Fitting a helical minibinder to a copper(I)-binding protein

A protein surface built from strands and loops poses a mixed chemical problem. Greasy side chains, exposed backbone groups and charges of both signs lie close together, and a binder has to accommodate them all at once. The target here, a copper(I)-binding protein from Hyphomicrobiales, presented such a surface to the second and third helices of a 70-residue minibinder.

Target sequence: MMPPVEGAKDTRMTKRFAAALLSTLAVGITPSAMAQAPDTFRAGAIVVEAPWSRATPGGAKVGGGYMRITNTGSEPDRLVGGSTVVAEGFEVHRSTVTDGIARMEPVTGGLEIGPGQTVELKPGAMHAMFVNLRQGLKPGETVDGMLVFEKAGALKIAYRVGGIGAQAAPAAANAHQNH

Starting binder: MYKQFKKEAKQLIKLQKEGKLNAQTALDKLVQAYWKYSEQVDKDSEEGKQIAKLLEEVVKYFREYIILEQ

The two are predicted to dock like this:
Amino acid sequence: MMPPVEGAKDTRMTKRFAAALLSTLAVGITPSAMAQAPDTFRAGAIVVEAPWSRATPGGAKVGGGYMRITNTGSEPDRLVGGSTVVAEGFEVHRSTVTDGIARMEPVTGGLEIGPGQTVELKPGAMHAMFVNLRQGLKPGETVDGMLVFEKAGALKIAYRVGGIGAQAAPAAANAHQNH
Amino acid sequence: MYKQFKKEAKQLIKLQKEGKLNAQTALDKLVQAYWKYSEQVDKDSEEGKQIAKLLEEVVKYFREYIILEQ
Repeated sequence: MMPPVEGAKDTRMTKRFAAALLSTLAVGITPSAMAQAPDTFRAGAIVVEAPWSRATPGGAKVGGGYMRITNTGSEPDRLVGGSTVVAEGFEVHRSTVTDGIARMEPVTGGLEIGPGQTVELKPGAMHAMFVNLRQGLKPGETVDGMLVFEKAGALKIAYRVGGIGAQAAPAAANAHQNH
Repeated sequence: MYKQFKKEAKQLIKLQKEGKLNAQTALDKLVQAYWKYSEQVDKDSEEGKQIAKLLEEVVKYFREYIILEQ
């Protein structure tokens, strides 16, 4: 009949909901300076983040290189080679499992990074290999390297060396220093 | 440093054409040579740009050959 809505409104319900939000979720969120951004290296549209390696046992002949590679451009690019100061050769390999046997196979012709794509090199998957190491890699070292992309060209990077069994990049030095 | 890099690049191409290096190995050696010579020049100089351009060109050559060898 007549839907007058005049008298009985209660806006306090909305206020009750809103009030709860502000309870100071006091968040000791660290400043952006503490963001401890991964080491980042850029050439053209290519961004390489967090290059890292594992320490090697004495006498090891190969080392591993790991990183994230993002193509921020609109055209495909390709990682076609690289080098490090610690090894005679550099290859990209992928790990495959066939019939329960893991094998490492070179990525012949280079690794494509499509427009907007991120490719991750990590243990147990696709990775860089430092072939014929001149010396072992020790935890805490930094290894200078070079990557060569077909479009972006050469990019100097540095690998942080983690522990022998490391599964992730060593953390940036964000120790608990009060700034 | 451009002339020296160009000489090494031509030698790598020659060896690869003669079957004494495969294209992937030649590419790896090219990158090592590039690093050696490019560190001795300003990358933004004319010589540094020439070295980078030559790298780009020879990389395309070896990559095309690698594809054809598959």

Nothing here was measured; every structure and every outcome is a computed prediction. Each trial mutated the best design so far, called the template, and was compared with it.

Trial 1, Gln32Asn/Tyr34Leu in helix 2, was far inferior by the score. In the template, Gln32 hydrogen-bonded to the backbone of target Glu88, and Tyr34 rested against target Met146 and Ala154. The variant could not be placed reliably on the target. A shorter amide and a missing ring were both plausible costs, but this trial could not separate them.

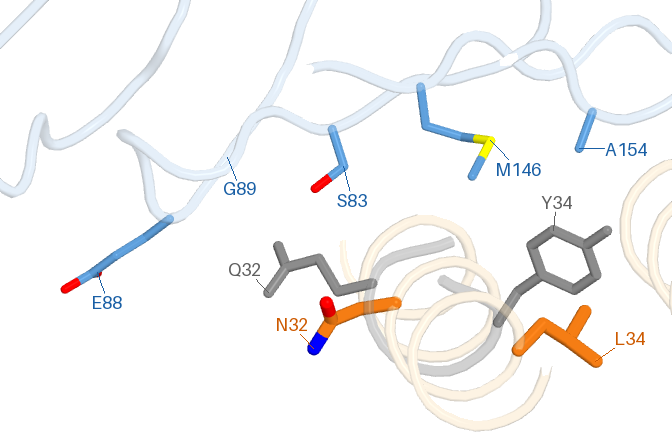
Gln32Asn/Tyr34Leu laid onto the template's pose, with old side chains gray, new ones orange, and target residues, including Glu88, Met146 and Ala154, blue. Throughout, dashed lines are the polar contacts of just the one model drawn; the text counts only contacts that most of the models share.

Trial 2 made Tyr34Phe, and predicted binding was reduced. Phenylalanine kept the ring that had met target Met146 and Ala154, yet the modelled complex became uncertain. The hydroxyl apparently mattered, although the contacts did not show why.

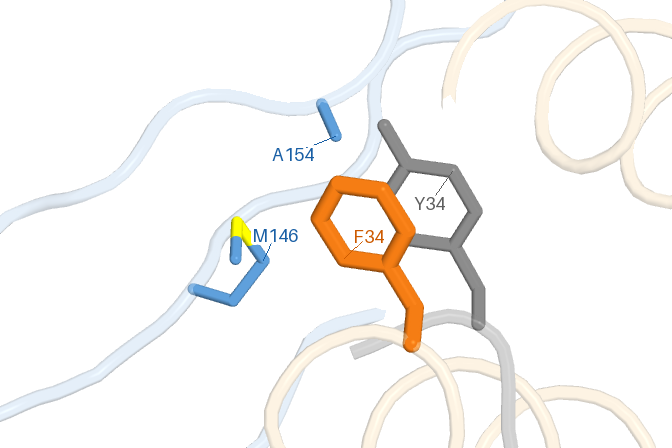
Tyr34Phe beside target Met146 and Ala154.

In trial 3, Asp28Asn in helix 2 greatly improved predicted binding and gave a new template. The aspartate had sat near target Glu91, one negative charge beside another. Neutral asparagine instead hydrogen-bonded to the backbone of target Gly82 and Phe90. Binder Gln24 also gained a bond to the backbone of target Val80, while helix 3 lost some packing. Relief of charge repulsion was a likely reason for the gain.

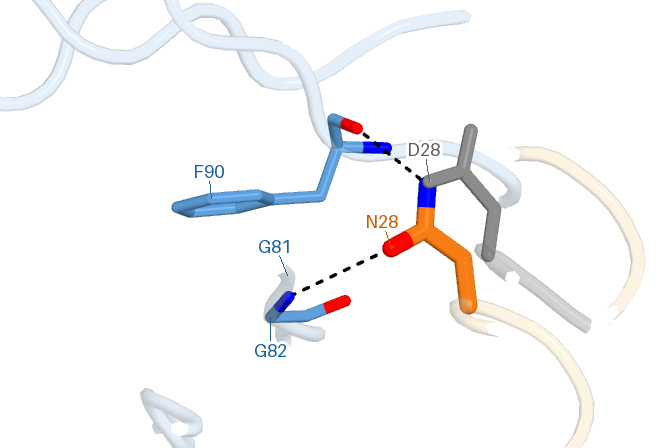
Asp28Asn with target Gly81, Gly82 and Phe90.

Trial 4 combined Leu27Phe/Trp35Arg in helix 2, with a strongly negative predicted effect. Leu27 had touched target Val80, while Trp35 had covered target Ser83 to Val85, Asp144 to Met146, and Lys156. No dependable pose emerged for the variant. Trading that broad ring for a flexible, charged chain probably hurt, though the bulkier residue at 27 may have contributed.

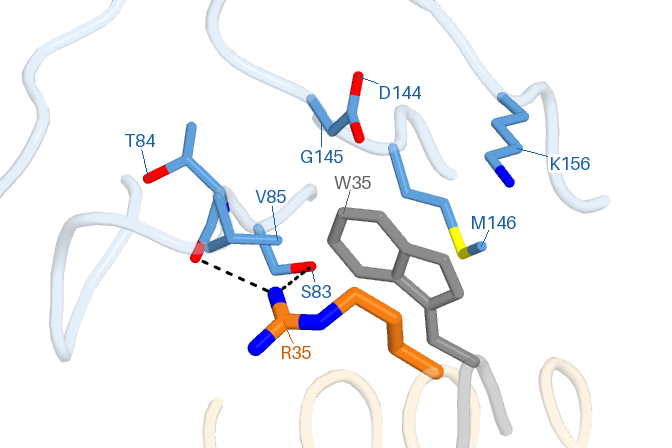
Trp35Arg with target Ser83 to Val85, Asp144 to Met146, and Lys156.

Trial 5, Asn28Gln, left predicted binding essentially unchanged, and asparagine stayed. The longer amide only grazed target Gly89 and Phe90, and the backbone hydrogen bonds made by binder positions 24 and 28 disappeared. Since losing them made little difference, the earlier gain seemed to owe more to removing the charge.

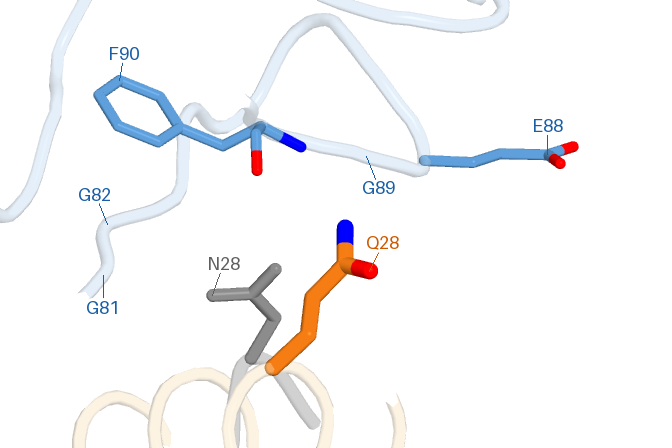
Asn28Gln near target Gly82, Gly89 and Phe90.

Leu55Phe in helix 3, trial 6, was inferior by the score. Leucine had only brushed target Ala154, whereas phenylalanine lay against target Val80, Val148 and Glu150. However, binder Leu27, Gln32 and Tyr34 each lost a contact, suggesting that the larger ring found room at the expense of helix 2.

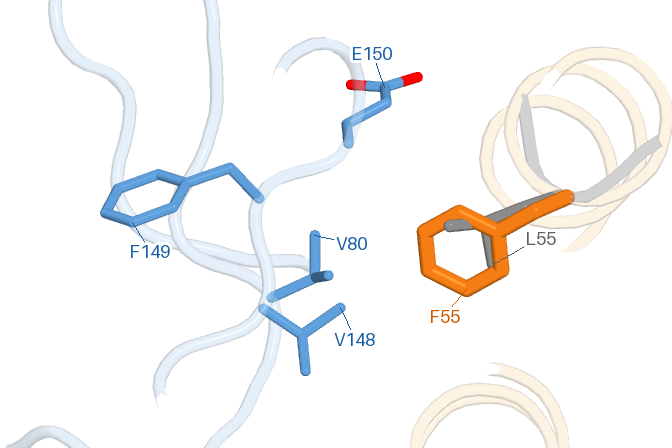
Leu55Phe near target Val80, Val148 and Glu150, with the old binder laid onto the new pose.

Trial 7 introduced Tyr34Ile, and predicted binding was sharply reduced. Where tyrosine had sat against target Met146 and Ala154, isoleucine scarcely reached Met146 and Val148. Binder Val31 and Val59 gained packing, but Gln24 and Asn28 lost their hydrogen bonds to the target backbone. A short, branched side chain seemed a poor substitute for the long aromatic one.

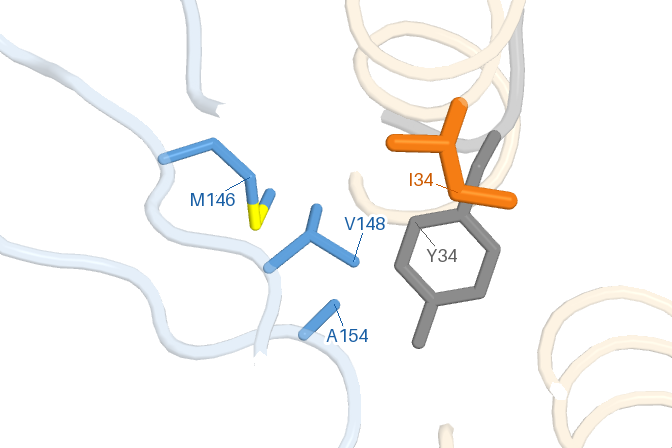
Tyr34Ile with target Met146, Val148 and Ala154.

For trial 8, Glu56Met in helix 3, the predicted effect was positive, and the mutation was carried forward. Glutamate had made no lasting contact, but methionine settled against target Val148, Glu150 and Gly153. A flexible, nonpolar chain plausibly suited a valine neighbored by an acid better than another acid did. Binder Val31 and Gln32 also engaged target Ser83, with Gln32 giving up its bond to target Glu88, and binder Leu27 left target Val80.

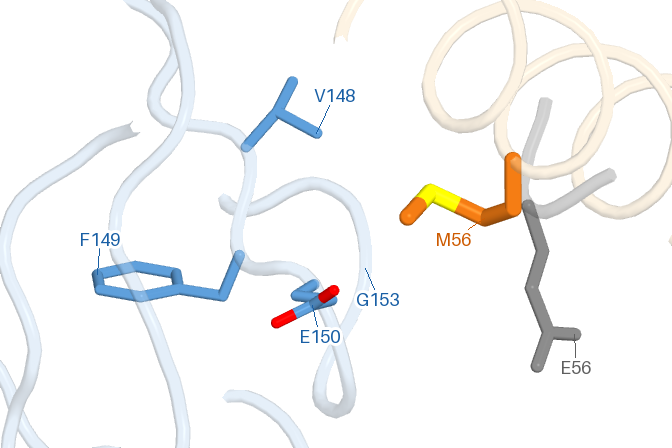
Glu56Met beside target Val148, Glu150 and Gly153.

Trial 9, Glu39Leu in helix 2, was inferior by the score. Both side chains made only glancing contact with target Lys156, and binder Gln32 lost its bond to target Ser83. Glu39 had formed a salt bridge with that lysine in the starting design, so leucine may have removed a useful attraction.

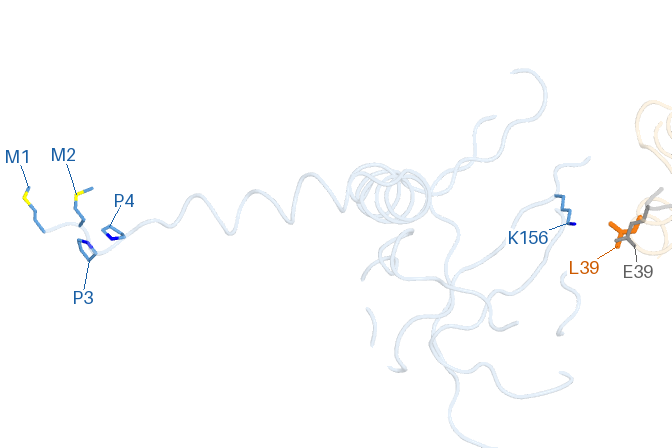
Glu39Leu with target Lys156 and Met1 to Pro4.

With Lys43Ile in trial 10, the predicted effect was about neutral, and the template was kept. Neither side chain at this binder loop position contacted the target consistently, which probably explained the indifference.

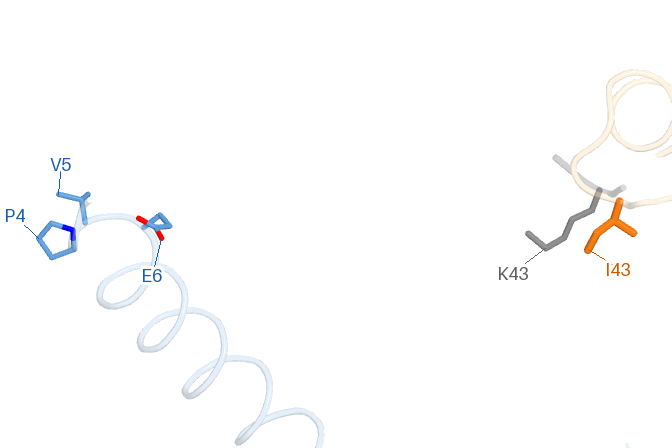
Lys43Ile with target Pro4, Val5 and Glu6.

Trial 11, Gln32Lys/Tyr65Gln, was far superior by the score and became the template. Lysine kept glutamine's hydrogen bonds to target Ser83 and the Ala87 backbone, added one to the Thr84 backbone, and leaned on Glu88, though it approached the target's positive Arg134. Position 65 in helix 3 had no stable target contact before or after. Binder Gln24, Asn28 and Arg63 gained packing, while Asn28 lost its bond to target Gly82 and Arg63 left target Val80. This trial alone could credit neither mutation.

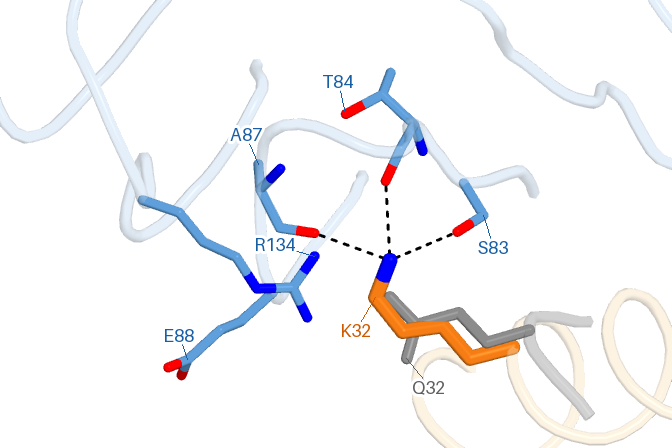
Gln32Lys among target Ser83, Thr84, Ala87, Glu88 and Arg134.

In trial 12, Trp35Asn reduced predicted binding. Of the target patch that tryptophan had spanned, Ser83 to Val85 and Asp144 to Met146, asparagine reached only Met146. Binder Lys32 also lost its bond to target Ser83. This stretch appeared to need a large, flat side chain.

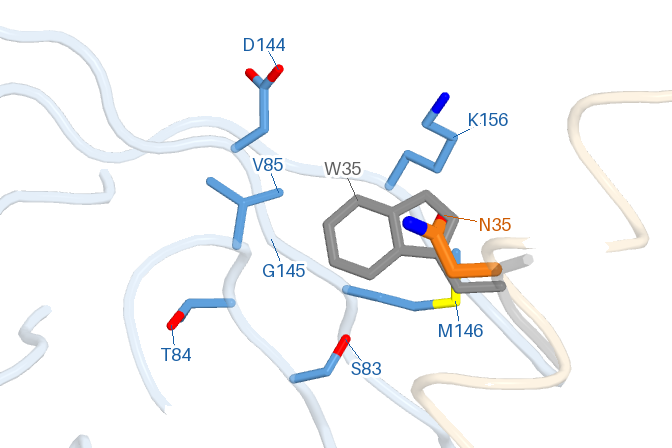
Trp35Asn with target Ser83 to Val85 and Asp144 to Met146.

Trial 13 paired Arg63Phe/Gln70Val, and the predicted effect was strongly negative. Arg63 in helix 3 had formed a salt bridge with target Glu150 and a hydrogen bond to the Gly109 backbone, despite lying against target Arg78. Gln70, at the binder's tail, had hydrogen-bonded to target Thr108. Neither new side chain could supply such polar bonds, which may be why the variant had no trustworthy pose.

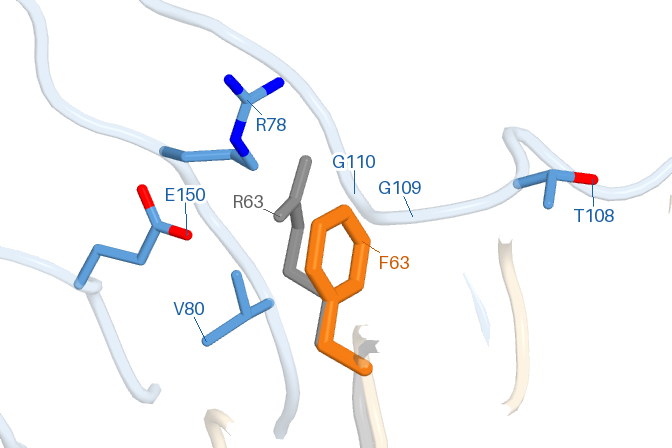
Arg63Phe laid onto the template's pose, near target Arg78, Thr108, Gly109 and Glu150.

Arg63Gln/Ile67Lys, trial 14, came out inferior by the score. Gln63 kept the bond to target Gly109 and touched Val80, but the salt bridge was gone. Ile67 in helix 3 had also rested on target Gly109, whereas lysine found no regular partner. Other contacts shifted in both helices, and either mutation could have been responsible.

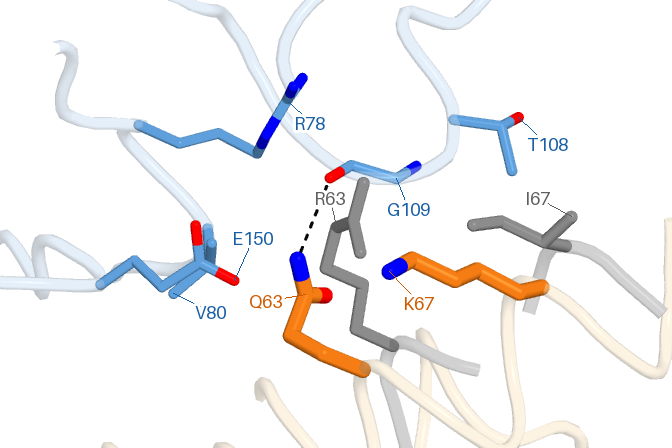
Arg63Gln/Ile67Lys with target Arg78, Val80, Gly109 and Glu150.

Trial 15 made Arg63Gln alone, and predicted binding was again reduced. Glutamine hydrogen-bonded to the backbone of target Val80 and lay against Gly109, which binder Ile67 no longer touched. The salt bridge to target Glu150 was absent, suggesting that arginine's bonds outweighed any repulsion from target Arg78.

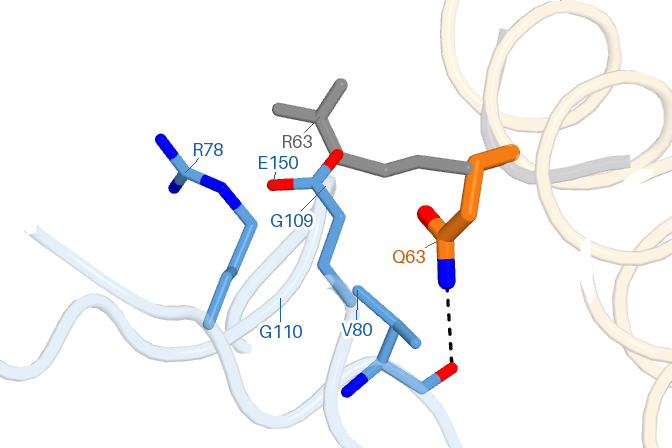
Arg63Gln near target Arg78, Val80, Gly109 and Glu150.

In trial 16, the reversion Lys32Gln left predicted binding about unchanged, so lysine stayed. Glutamine replaced lysine's network of contacts with a bond to the backbone of target Glu88, and binder Leu55 met target Val148. Because this variant still carried Gln65, it pointed to Tyr65Gln as the main source of the gain in trial 11, an effect the contacts did not explain.

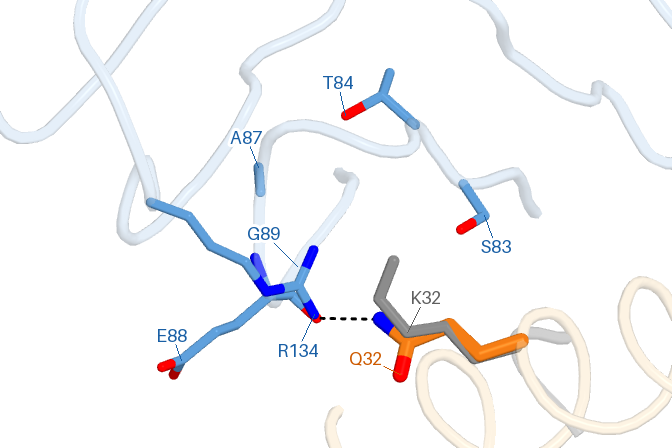
Lys32Gln with target Ser83, Thr84, Ala87, Glu88 and Arg134.

The best design overall carried Asp28Asn/Gln32Lys/Glu56Met/Tyr65Gln. It was far superior to the start by the score, and its interface was predicted with confidence.

Final binder: MYKQFKKEAKQLIKLQKEGKLNAQTALNKLVKAYWKYSEQVDKDSEEGKQIAKLLMEVVKYFREQIILEQ

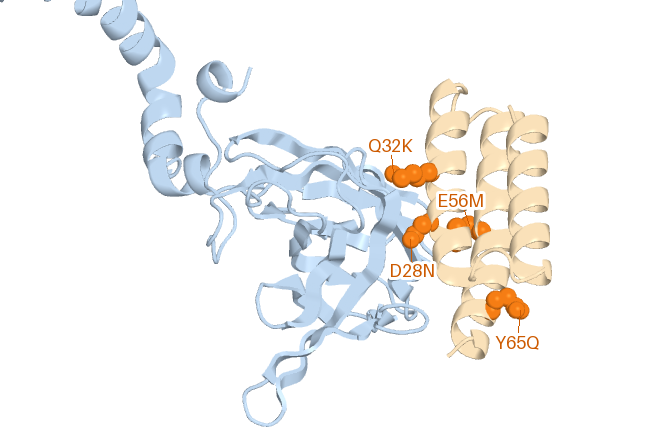
The whole final complex, with the target pale blue, the binder pale orange, and side chains that differ from the start as orange spheres.

For this target, the predictions favored an aromatic center on binder helix 2: tryptophan at 35 across the target strands bearing Ser83 and Met146, and tyrosine at 34 against target Met146 and Ala154. Around it, they favored a neutral amide at 28 near target Glu91, either lysine or glutamine at 32, and glutamate at 39 facing target Lys156. On helix 3, they preferred methionine at 56 against target Val148, arginine at 63 paired with target Glu150, and apparently glutamine at 65, away from the interface. The things to avoid, by the same predictions, were acids beside the target's acids, replacements for either central aromatic, a bulky ring at 55, and the loss of charges that complemented the target's own.